# A nanobody against the ATP synthase epsilon chain

The starting design was a nanobody that met its target, the ATP synthase epsilon chain from Kocuria, with all three CDRs.

Target sequence: MADPLIVEVVEVDQSVWNGEARQVIVNTMEGEIGILAGHVPVAGVLQEGRVIIDPTSGSRVEGRVDGGIVTVDNNRVTIVADHFREGAAAQK

Starting nanobody: QVQLVESGGGLVQVGGSLRLSCVVSGSVSKIYLMGWYRQAPGKRREMVADIILDDRIIYAGSVKGRFTISRDNAKKTSYLQMNNVKPEDTGVYYCRLYSRRRYWGQGTQVTVSS

Structure prediction before any mutation:
């Protein structure tokens, strides 16, 4: 059984989402990336855009950020953003 | 407490050069990004240049080839070398830092004059 992603979304030094996930999808300045367990270490600058988290339990989280940074290291995914908004535009 | 202090802004003639500095004071955890943001009058703020973890560098298309970002880890300082400046480079330049949160400086005015 593969270890899941450990995800944290931080808004202004406060964790606003955390949990285990199968996948995180973010939109970086260099393109959209999908992050799965075992992803090589990476850091990326986030564009304004969607953030999608598929938790190991529960419904898909669809939100938006106004920019920020994403890092991946040893299955830990950290998103640091100015605003993280879950909204109708990200629902499906 | 963490503070970002910009310096080096001012007047510069079209085609000239200017070097901005940003010193980080205080204690921060892991730094994921150091960079520069700018805002021209009547426009949205935009990224200018970022140095990401492991020294990857990203430039905005409008400044690529003219501006160079660098850092001095010993001094906890980032630099923006602005060469061949154009009128559209006029604006307030903000130093930024991502750690477990985003930090901003207060900004330094750059004005490109003809």
């Amino acid at each position: 059984m593969a270890d899941p992603l450990i995800v944290e979304v931080v808004e202004v030094d406060q964790s606003v989402w955390n949990g285990e996930a199968r996948q995180v999808i973010v939109n970086t300045m260099e393109g959209e990336i999908g992050i799965l367990a075992g992803h090589v270490p990476v850091a990326g600058v986030l564009q304004e855009g969607r953030v999608i988290i598929d938790p190991t339990s529960g419904s898909r989280v669809e939100g938006r950020v106004d920019g920020g940074i994403v890092t991946v290291d040893n299955n830990r995914v950290t998103i640091v953003a100015d605003h993280f908004r879950e909204g109708a535009a990200a629902q499906k | 407490q963490v503070q970002l202090v910009e310096s080096g802004g001012g007047l510069v003639q079209v085609g000239g050069s200017l070097r901005l500095s940003c010193v980080v004071s205080g204690s921060v955890s892991k730094i994921y990004l150091m960079g520069w943001y700018r805002q021209a009058p009547g426009k949205r703020r935009e990224m200018v240049a970022d140095i990401i973890l492991d020294d990857r560098i990203i430039y905005a298309g409008s400044v690529k080839g003219r501006f160079t970002i660098s850092r001095d880890n010993a001094k906890k300082t980032s630099y923006l070398q602005m060469n061949n400046v154009k009128p559209e480079d006029t604006g307030v330049y903000y130093c930024r830092l991502y750690s477990r949160r985003r930090y901003w400086g207060q900004g330094t005015q750059v004005t490109v004059s003809s």

In CDR1, Y32 and L33 rested on the target's I69, with Y32 also reaching T71. In CDR2, I52 lay against target V45, while R56 formed a salt bridge with E30 and a hydrogen bond to the backbone of A43. In CDR3, Y98 covered target G68 and I69, R101 leaned on V12 and D13, and R100 and R102 paired with E8 and D82, respectively.

All structures and outcomes here were computed, not measured. Numbering is sequential along each chain and follows no antibody scheme. Every swap was made in the working design, the best nanobody up to that point.

## Trial 1: Y98T

Where Y98T was made, predicted affinity slipped, and the starting design was retained. The tyrosine had covered target G68 and I69, whereas the threonine variant could not be placed reliably. A short, branched side chain probably could not replace the ring's broad surface.

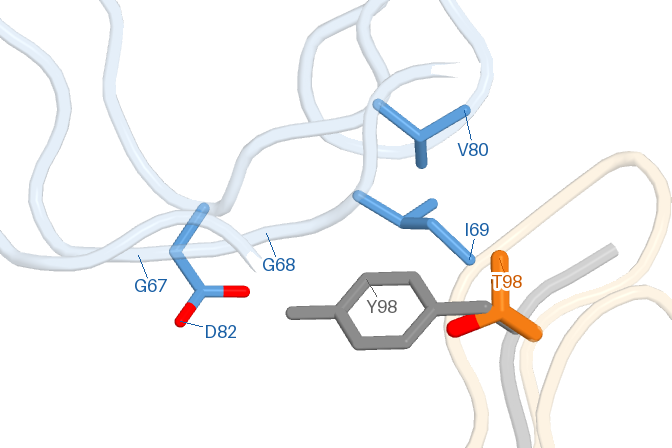
Y98T laid onto the earlier pose near G68, I69 and D82, with the old side chain gray, the new one orange and target residues blue. These views use one predicted model apiece and draw its polar contacts as dashes; the text goes by what most predictions agree on, which may be fewer bonds.

## Trial 2: R56K

Engineered into the starting design, R56K greatly tightened predicted binding and was carried forward. Lysine kept both the salt bridge to target E30 and the hydrogen bond to the A43 backbone. Elsewhere, the binder's L53 gained contact with T71, and Y98 with D82. The slimmer cation may have let the nanobody settle more closely.

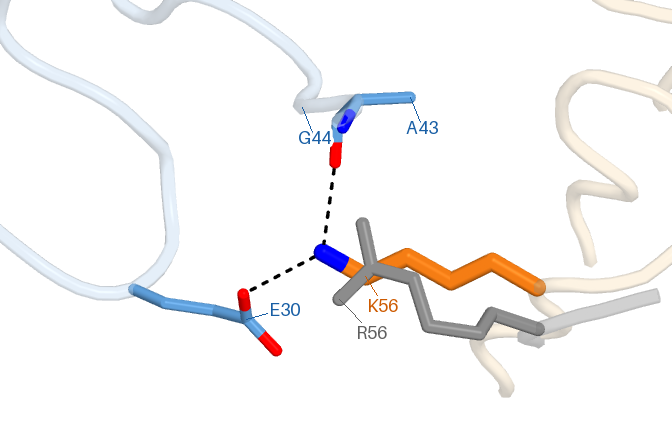
R56K beside target E30, A43 and G44.

## Trial 3: Y98N

The effect of Y98N on predicted binding was strongly negative, and it was dropped. In the working design, Y98 lay across target G68, I69, V80 and D82 and hydrogen-bonded to D82. Asparagine left the binding mode uncertain. Like threonine, it can form hydrogen bonds but probably lacked the necessary reach.

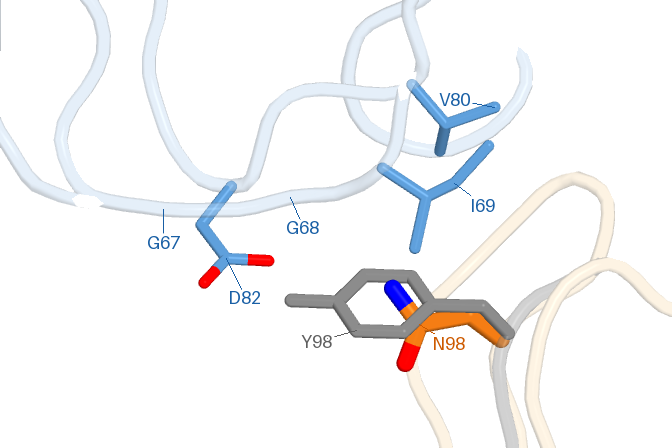
Y98N laid onto the earlier pose near target G68, I69, V80 and D82.

## Trial 4: I52M and L53V

Predicted binding after I52M and L53V improved, and both were kept. Methionine covered the same target stretch as isoleucine, A43, G44 and V45, while valine only grazed A43 and T71, where leucine had sat firmly. A flexible chain beside a smaller neighbour may have fitted this strand better, but the contacts did not explain the gain or single out either swap.

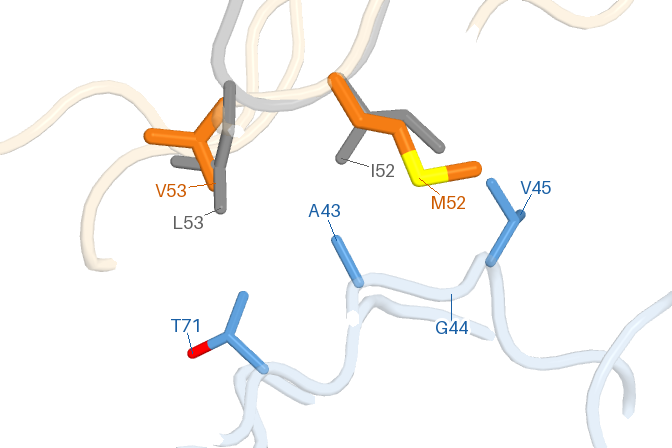
I52M and L53V with target A43, G44, V45 and T71.

## Trial 5: I58L

With I58L, predicted binding was essentially unchanged, so isoleucine stayed. It had only brushed target V45, whereas leucine lay against both V45 and E30. The added contact brought no evident benefit.

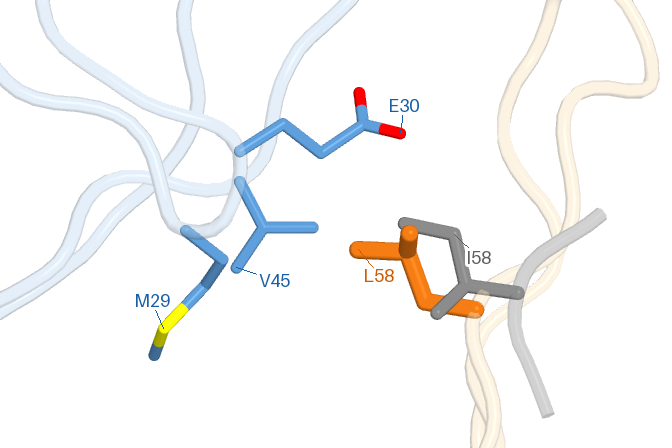
I58L near target M29, E30 and V45.

## Trial 6: Y32W and R100S

For the Y32W and R100S variant, expected binding was far weaker than the working design's, and neither swap was kept. Y32 had touched target I69, T71, T78 and V80. R100 had formed salt bridges with E8 and D13, rested on V10 and D13, and shared a backbone hydrogen bond with D13. No dependable pose emerged for the variant. Lost charge, added bulk or both could have been responsible.

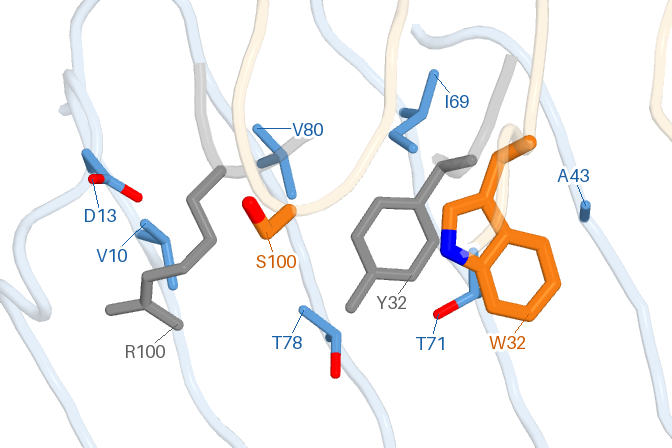
Y32W and R100S with target V10, D13, I69, T71 and V80.

## Trial 7: M52E and Y98W

Where M52E and Y98W were made, predicted affinity fell sharply, and both were discarded. Glutamate held target A43 but lost G44 and V45, a nonpolar surface ill suited to a charge. Tryptophan kept G68, I69 and V80 and reached A81, but gave up D82 and its hydrogen bond. The binder's Y32 also lost V80. Either swap could have caused the decline.

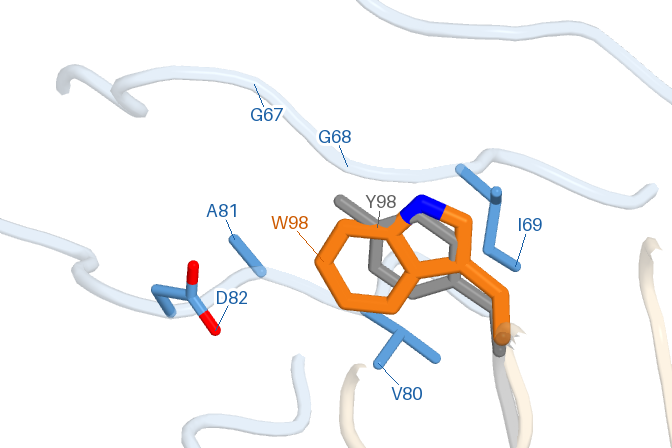
Y98W near target G68, I69, V80, A81 and D82.

## Trial 8: D54N and R100M

Introduced together, D54N and R100M greatly loosened predicted binding and were set aside. The binder's D54 had hydrogen-bonded to the target's A43 backbone; asparagine merely skimmed A43, and K56 lost its own bond there. Methionine preserved R100's packing and backbone hydrogen bond, but not the salt bridges to E8 and D13. New contacts from Y98 to G68 and from R101 to D13 did not compensate. The missing charge was a plausible cause, though it was not isolated.

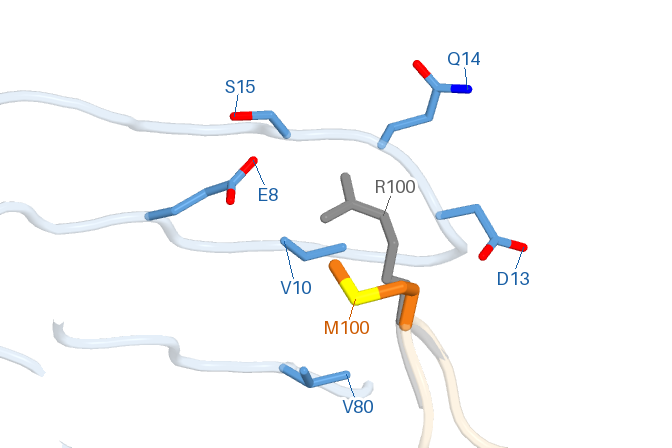
R100M near target E8, V10 and D13.

## Trial 9: Y32L and D54G

The effect of Y32L and D54G on predicted binding was positive, and both entered the working design. Leucine kept target I69 and T71 while releasing T78 and V80. Glycine gave up the hydrogen bond to A43 and made no lasting contact, but the binder's M52 now reached I69. Smaller residues may have allowed a snugger fit around I69, although their separate contributions were unknown.

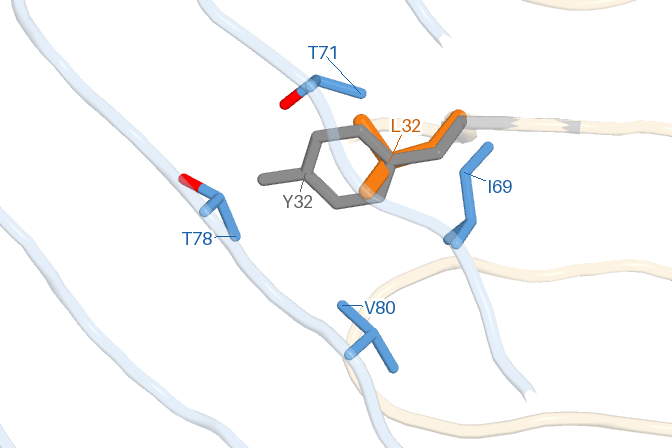
Y32L with target I69, T71, T78 and V80.

## Trial 10: R102Y

Predicted binding after R102Y deteriorated severely, so arginine stayed. It had lain against target D82 and formed a salt bridge with it, whereas the tyrosine variant had no trustworthy pose. A neutral ring was presumably a poor substitute for a cation beside this carboxylate.

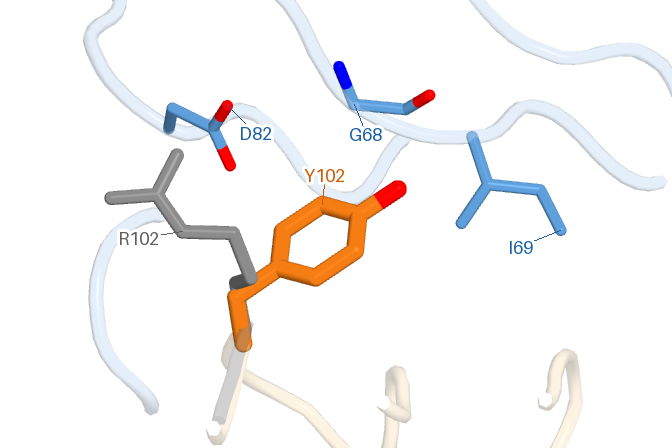
R102Y laid onto the earlier pose near target G68, I69 and D82.

## Trial 11: K56S and R102L

With K56S and R102L, predicted binding was badly compromised, and the pair was rejected. The swaps removed the binder's cationic partners for target E30 and D82, along with the lysine that bonded to the A43 backbone. The variant could not be positioned with confidence, plausibly because it had lost charge anchors in both CDR2 and CDR3.

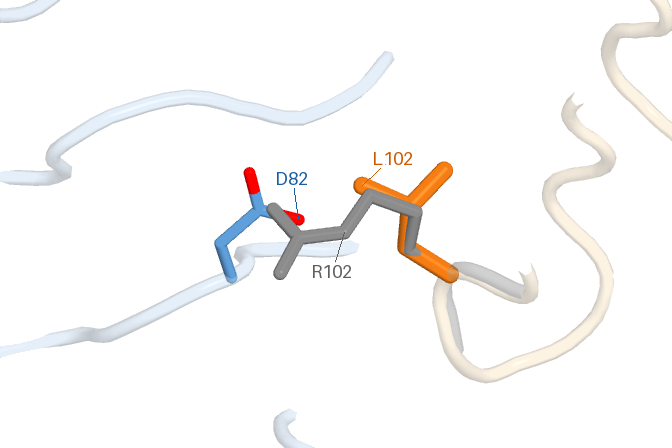
R102L laid onto the earlier pose beside target D82.

## Trial 12: L32D and Y98N

For the L32D and Y98N variant, expected binding was much weaker, and the working design stood. L32 had covered target I69 and T71, and Y98 by now hydrogen-bonded to the G68 backbone as well as D82. The new pose was uncertain. Aspartate seemed a poor neighbour for the hydrophobic I69, but Y98N alone had already been very damaging.

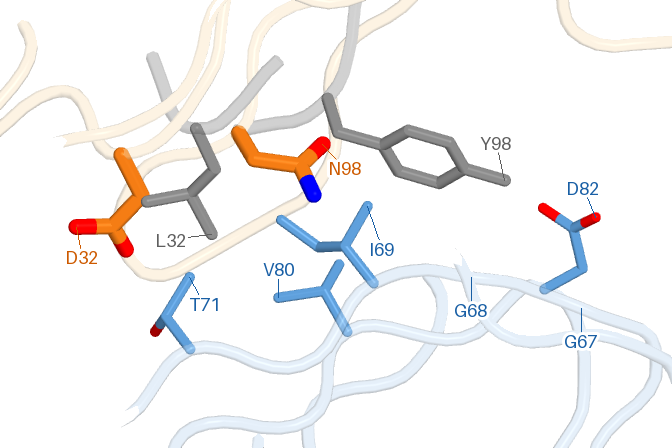
L32D and Y98N with target G68, I69, T71, V80 and D82.

## Trial 13: Y98F and R102F

Where Y98F and R102F were made, modelled affinity dropped steeply, and neither was retained. The phenylalanines removed the hydroxyl and the positive charge that had faced target D82, and no reliable pose was found. That acid probably needed polar partners, though this trial could not apportion the loss.

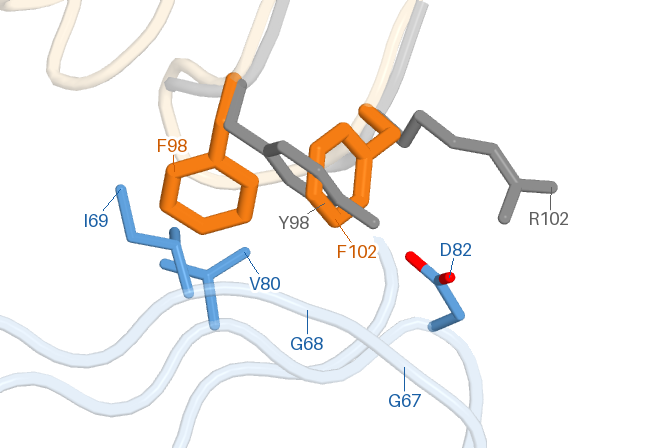
Y98F and R102F laid onto the earlier pose near target G68, I69, V80 and D82.

## Trial 14: L33I and K56N

Built into the working design, L33I and K56N greatly weakened predicted binding and were abandoned. L33 had rested on target I69, and K56 had engaged E30 and A43; the variant's placement was unresolved. Asparagine could not supply the salt bridge, but isoleucine's different branching may also have mattered.

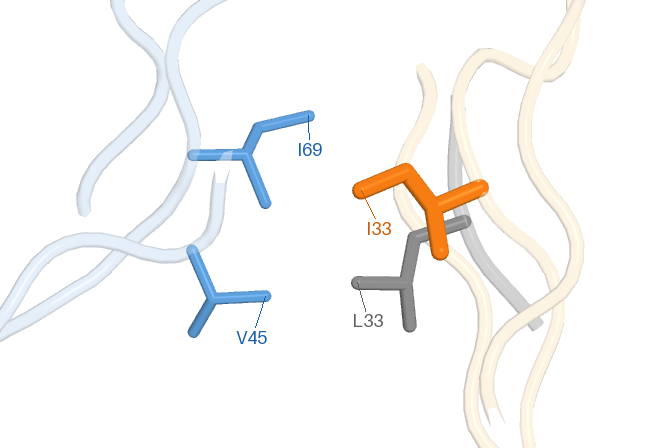
L33I near target V45 and I69.

## Trial 15: Y98F

The effect of Y98F alone on predicted binding was strongly negative, so tyrosine remained. Phenylalanine still covered target G68, I69 and V80, but lost the hydrogen bond to G68 and all contact with D82. The binder's R102 also stopped packing against D82, while V53 gained T71. Since only the hydroxyl had been removed, it appeared central to organizing this patch.

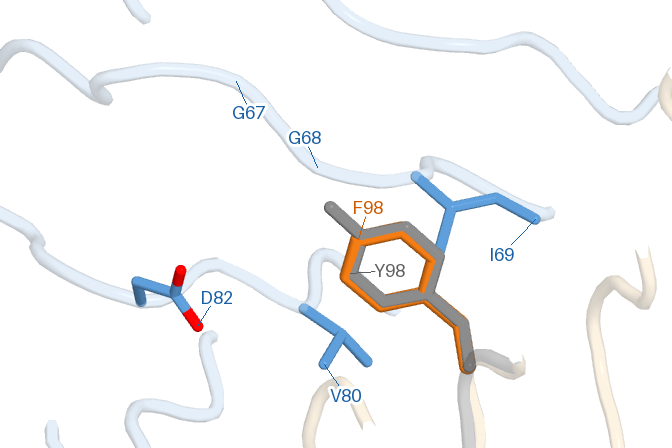
Y98F with target G68, I69, V80 and D82.

## Trial 16: I58L

Predicted binding after I58L, tried again in the newer working design, remained comparable, and the swap was not adopted. Isoleucine and leucine both lay against target E30, suggesting that either isomer served.

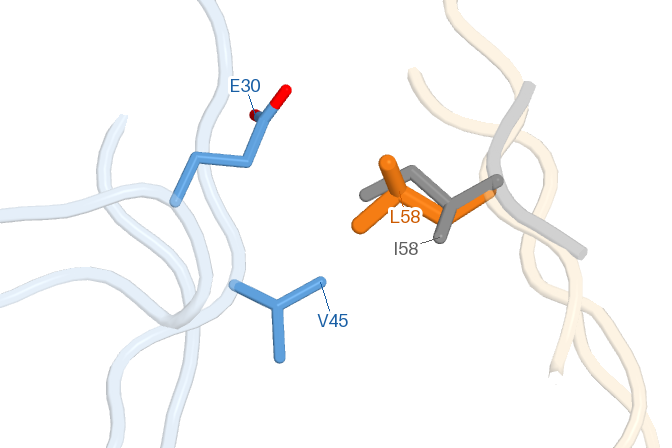
I58L beside target E30 and V45.

## Trial 17: I58V and S99Y

With I58V and S99Y, predicted binding suffered heavily, and both were left out. The shorter valine kept only a glancing contact with target E30. Tyrosine, like serine, scarcely reached V80, and the binder's V53 gained T71. These modest changes did not account for so large a loss.

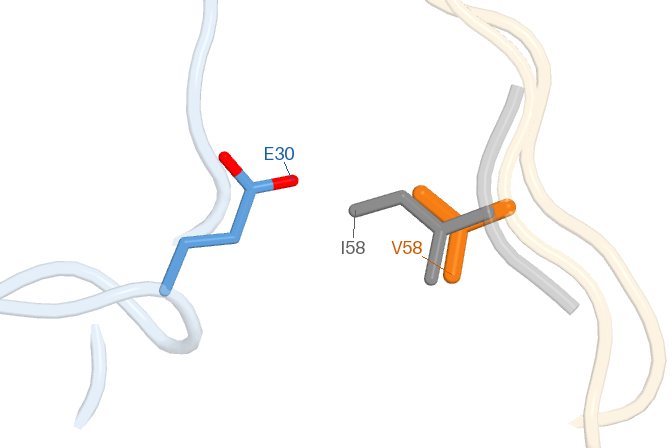
I58V beside target E30.

## Trial 18: L32F

For the L32F variant, expected binding was weaker than the working design's, so leucine stayed. Phenylalanine kept target I69 and T71 and added V80, but the binder's M52 lost I69. As with the earlier tyrosine, a ring here may have kept M52 from that residue.

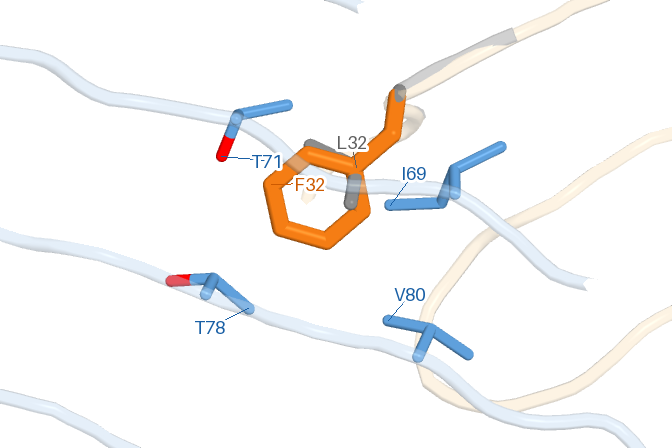
L32F with target I69, T71, T78 and V80.

## The final design and what the target wants

The best design was the one reached in trial 9, carrying Y32L, I52M, L53V, D54G and R56K. Its interface was confidently modelled, and its predicted binding was far better than the starting design's.

Final nanobody: QVQLVESGGGLVQVGGSLRLSCVVSGSVSKILLMGWYRQAPGKRREMVADIMVGDKIIYAGSVKGRFTISRDNAKKTSYLQMNNVKPEDTGVYYCRLYSRRRYWGQGTQVTVSS

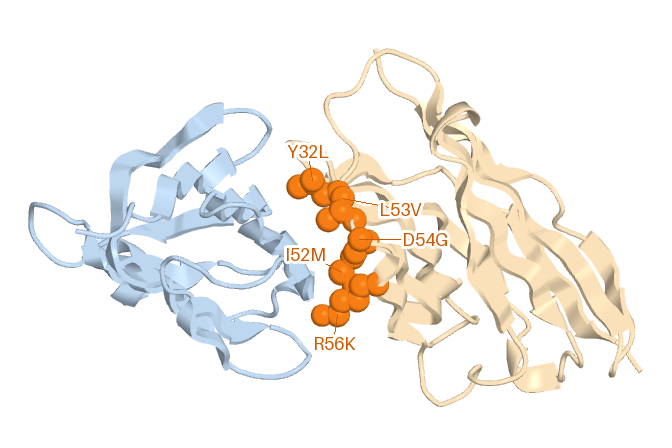
The final complex, with the target pale blue, the binder pale orange and side chains that differ from the start as orange spheres.

The predictions favored nonpolar, aliphatic side chains around the target's I69 and its strand from A43 to V45, supplied by the binder's L32, L33 and M52. Small residues at binder positions 53 and 54 accompanied gains, though only in paired swaps, and position 58 accepted isoleucine or leucine.

They also favored cations facing the target's acids: K56 for E30, R100 for E8 and D13, and R102 for D82. Lysine was much preferred to arginine at 56. Position 98 called for tyrosine, apparently for both its ring over I69 and V80 and its hydroxyl near G68 and D82.

The changes to avoid were replacing Y98, removing any of those positive charges and putting a ring at 32. Acids at 32 or 52 also looked unpromising, although that evidence, like the evidence for needing a charge at 56 and 100, came only from paired swaps.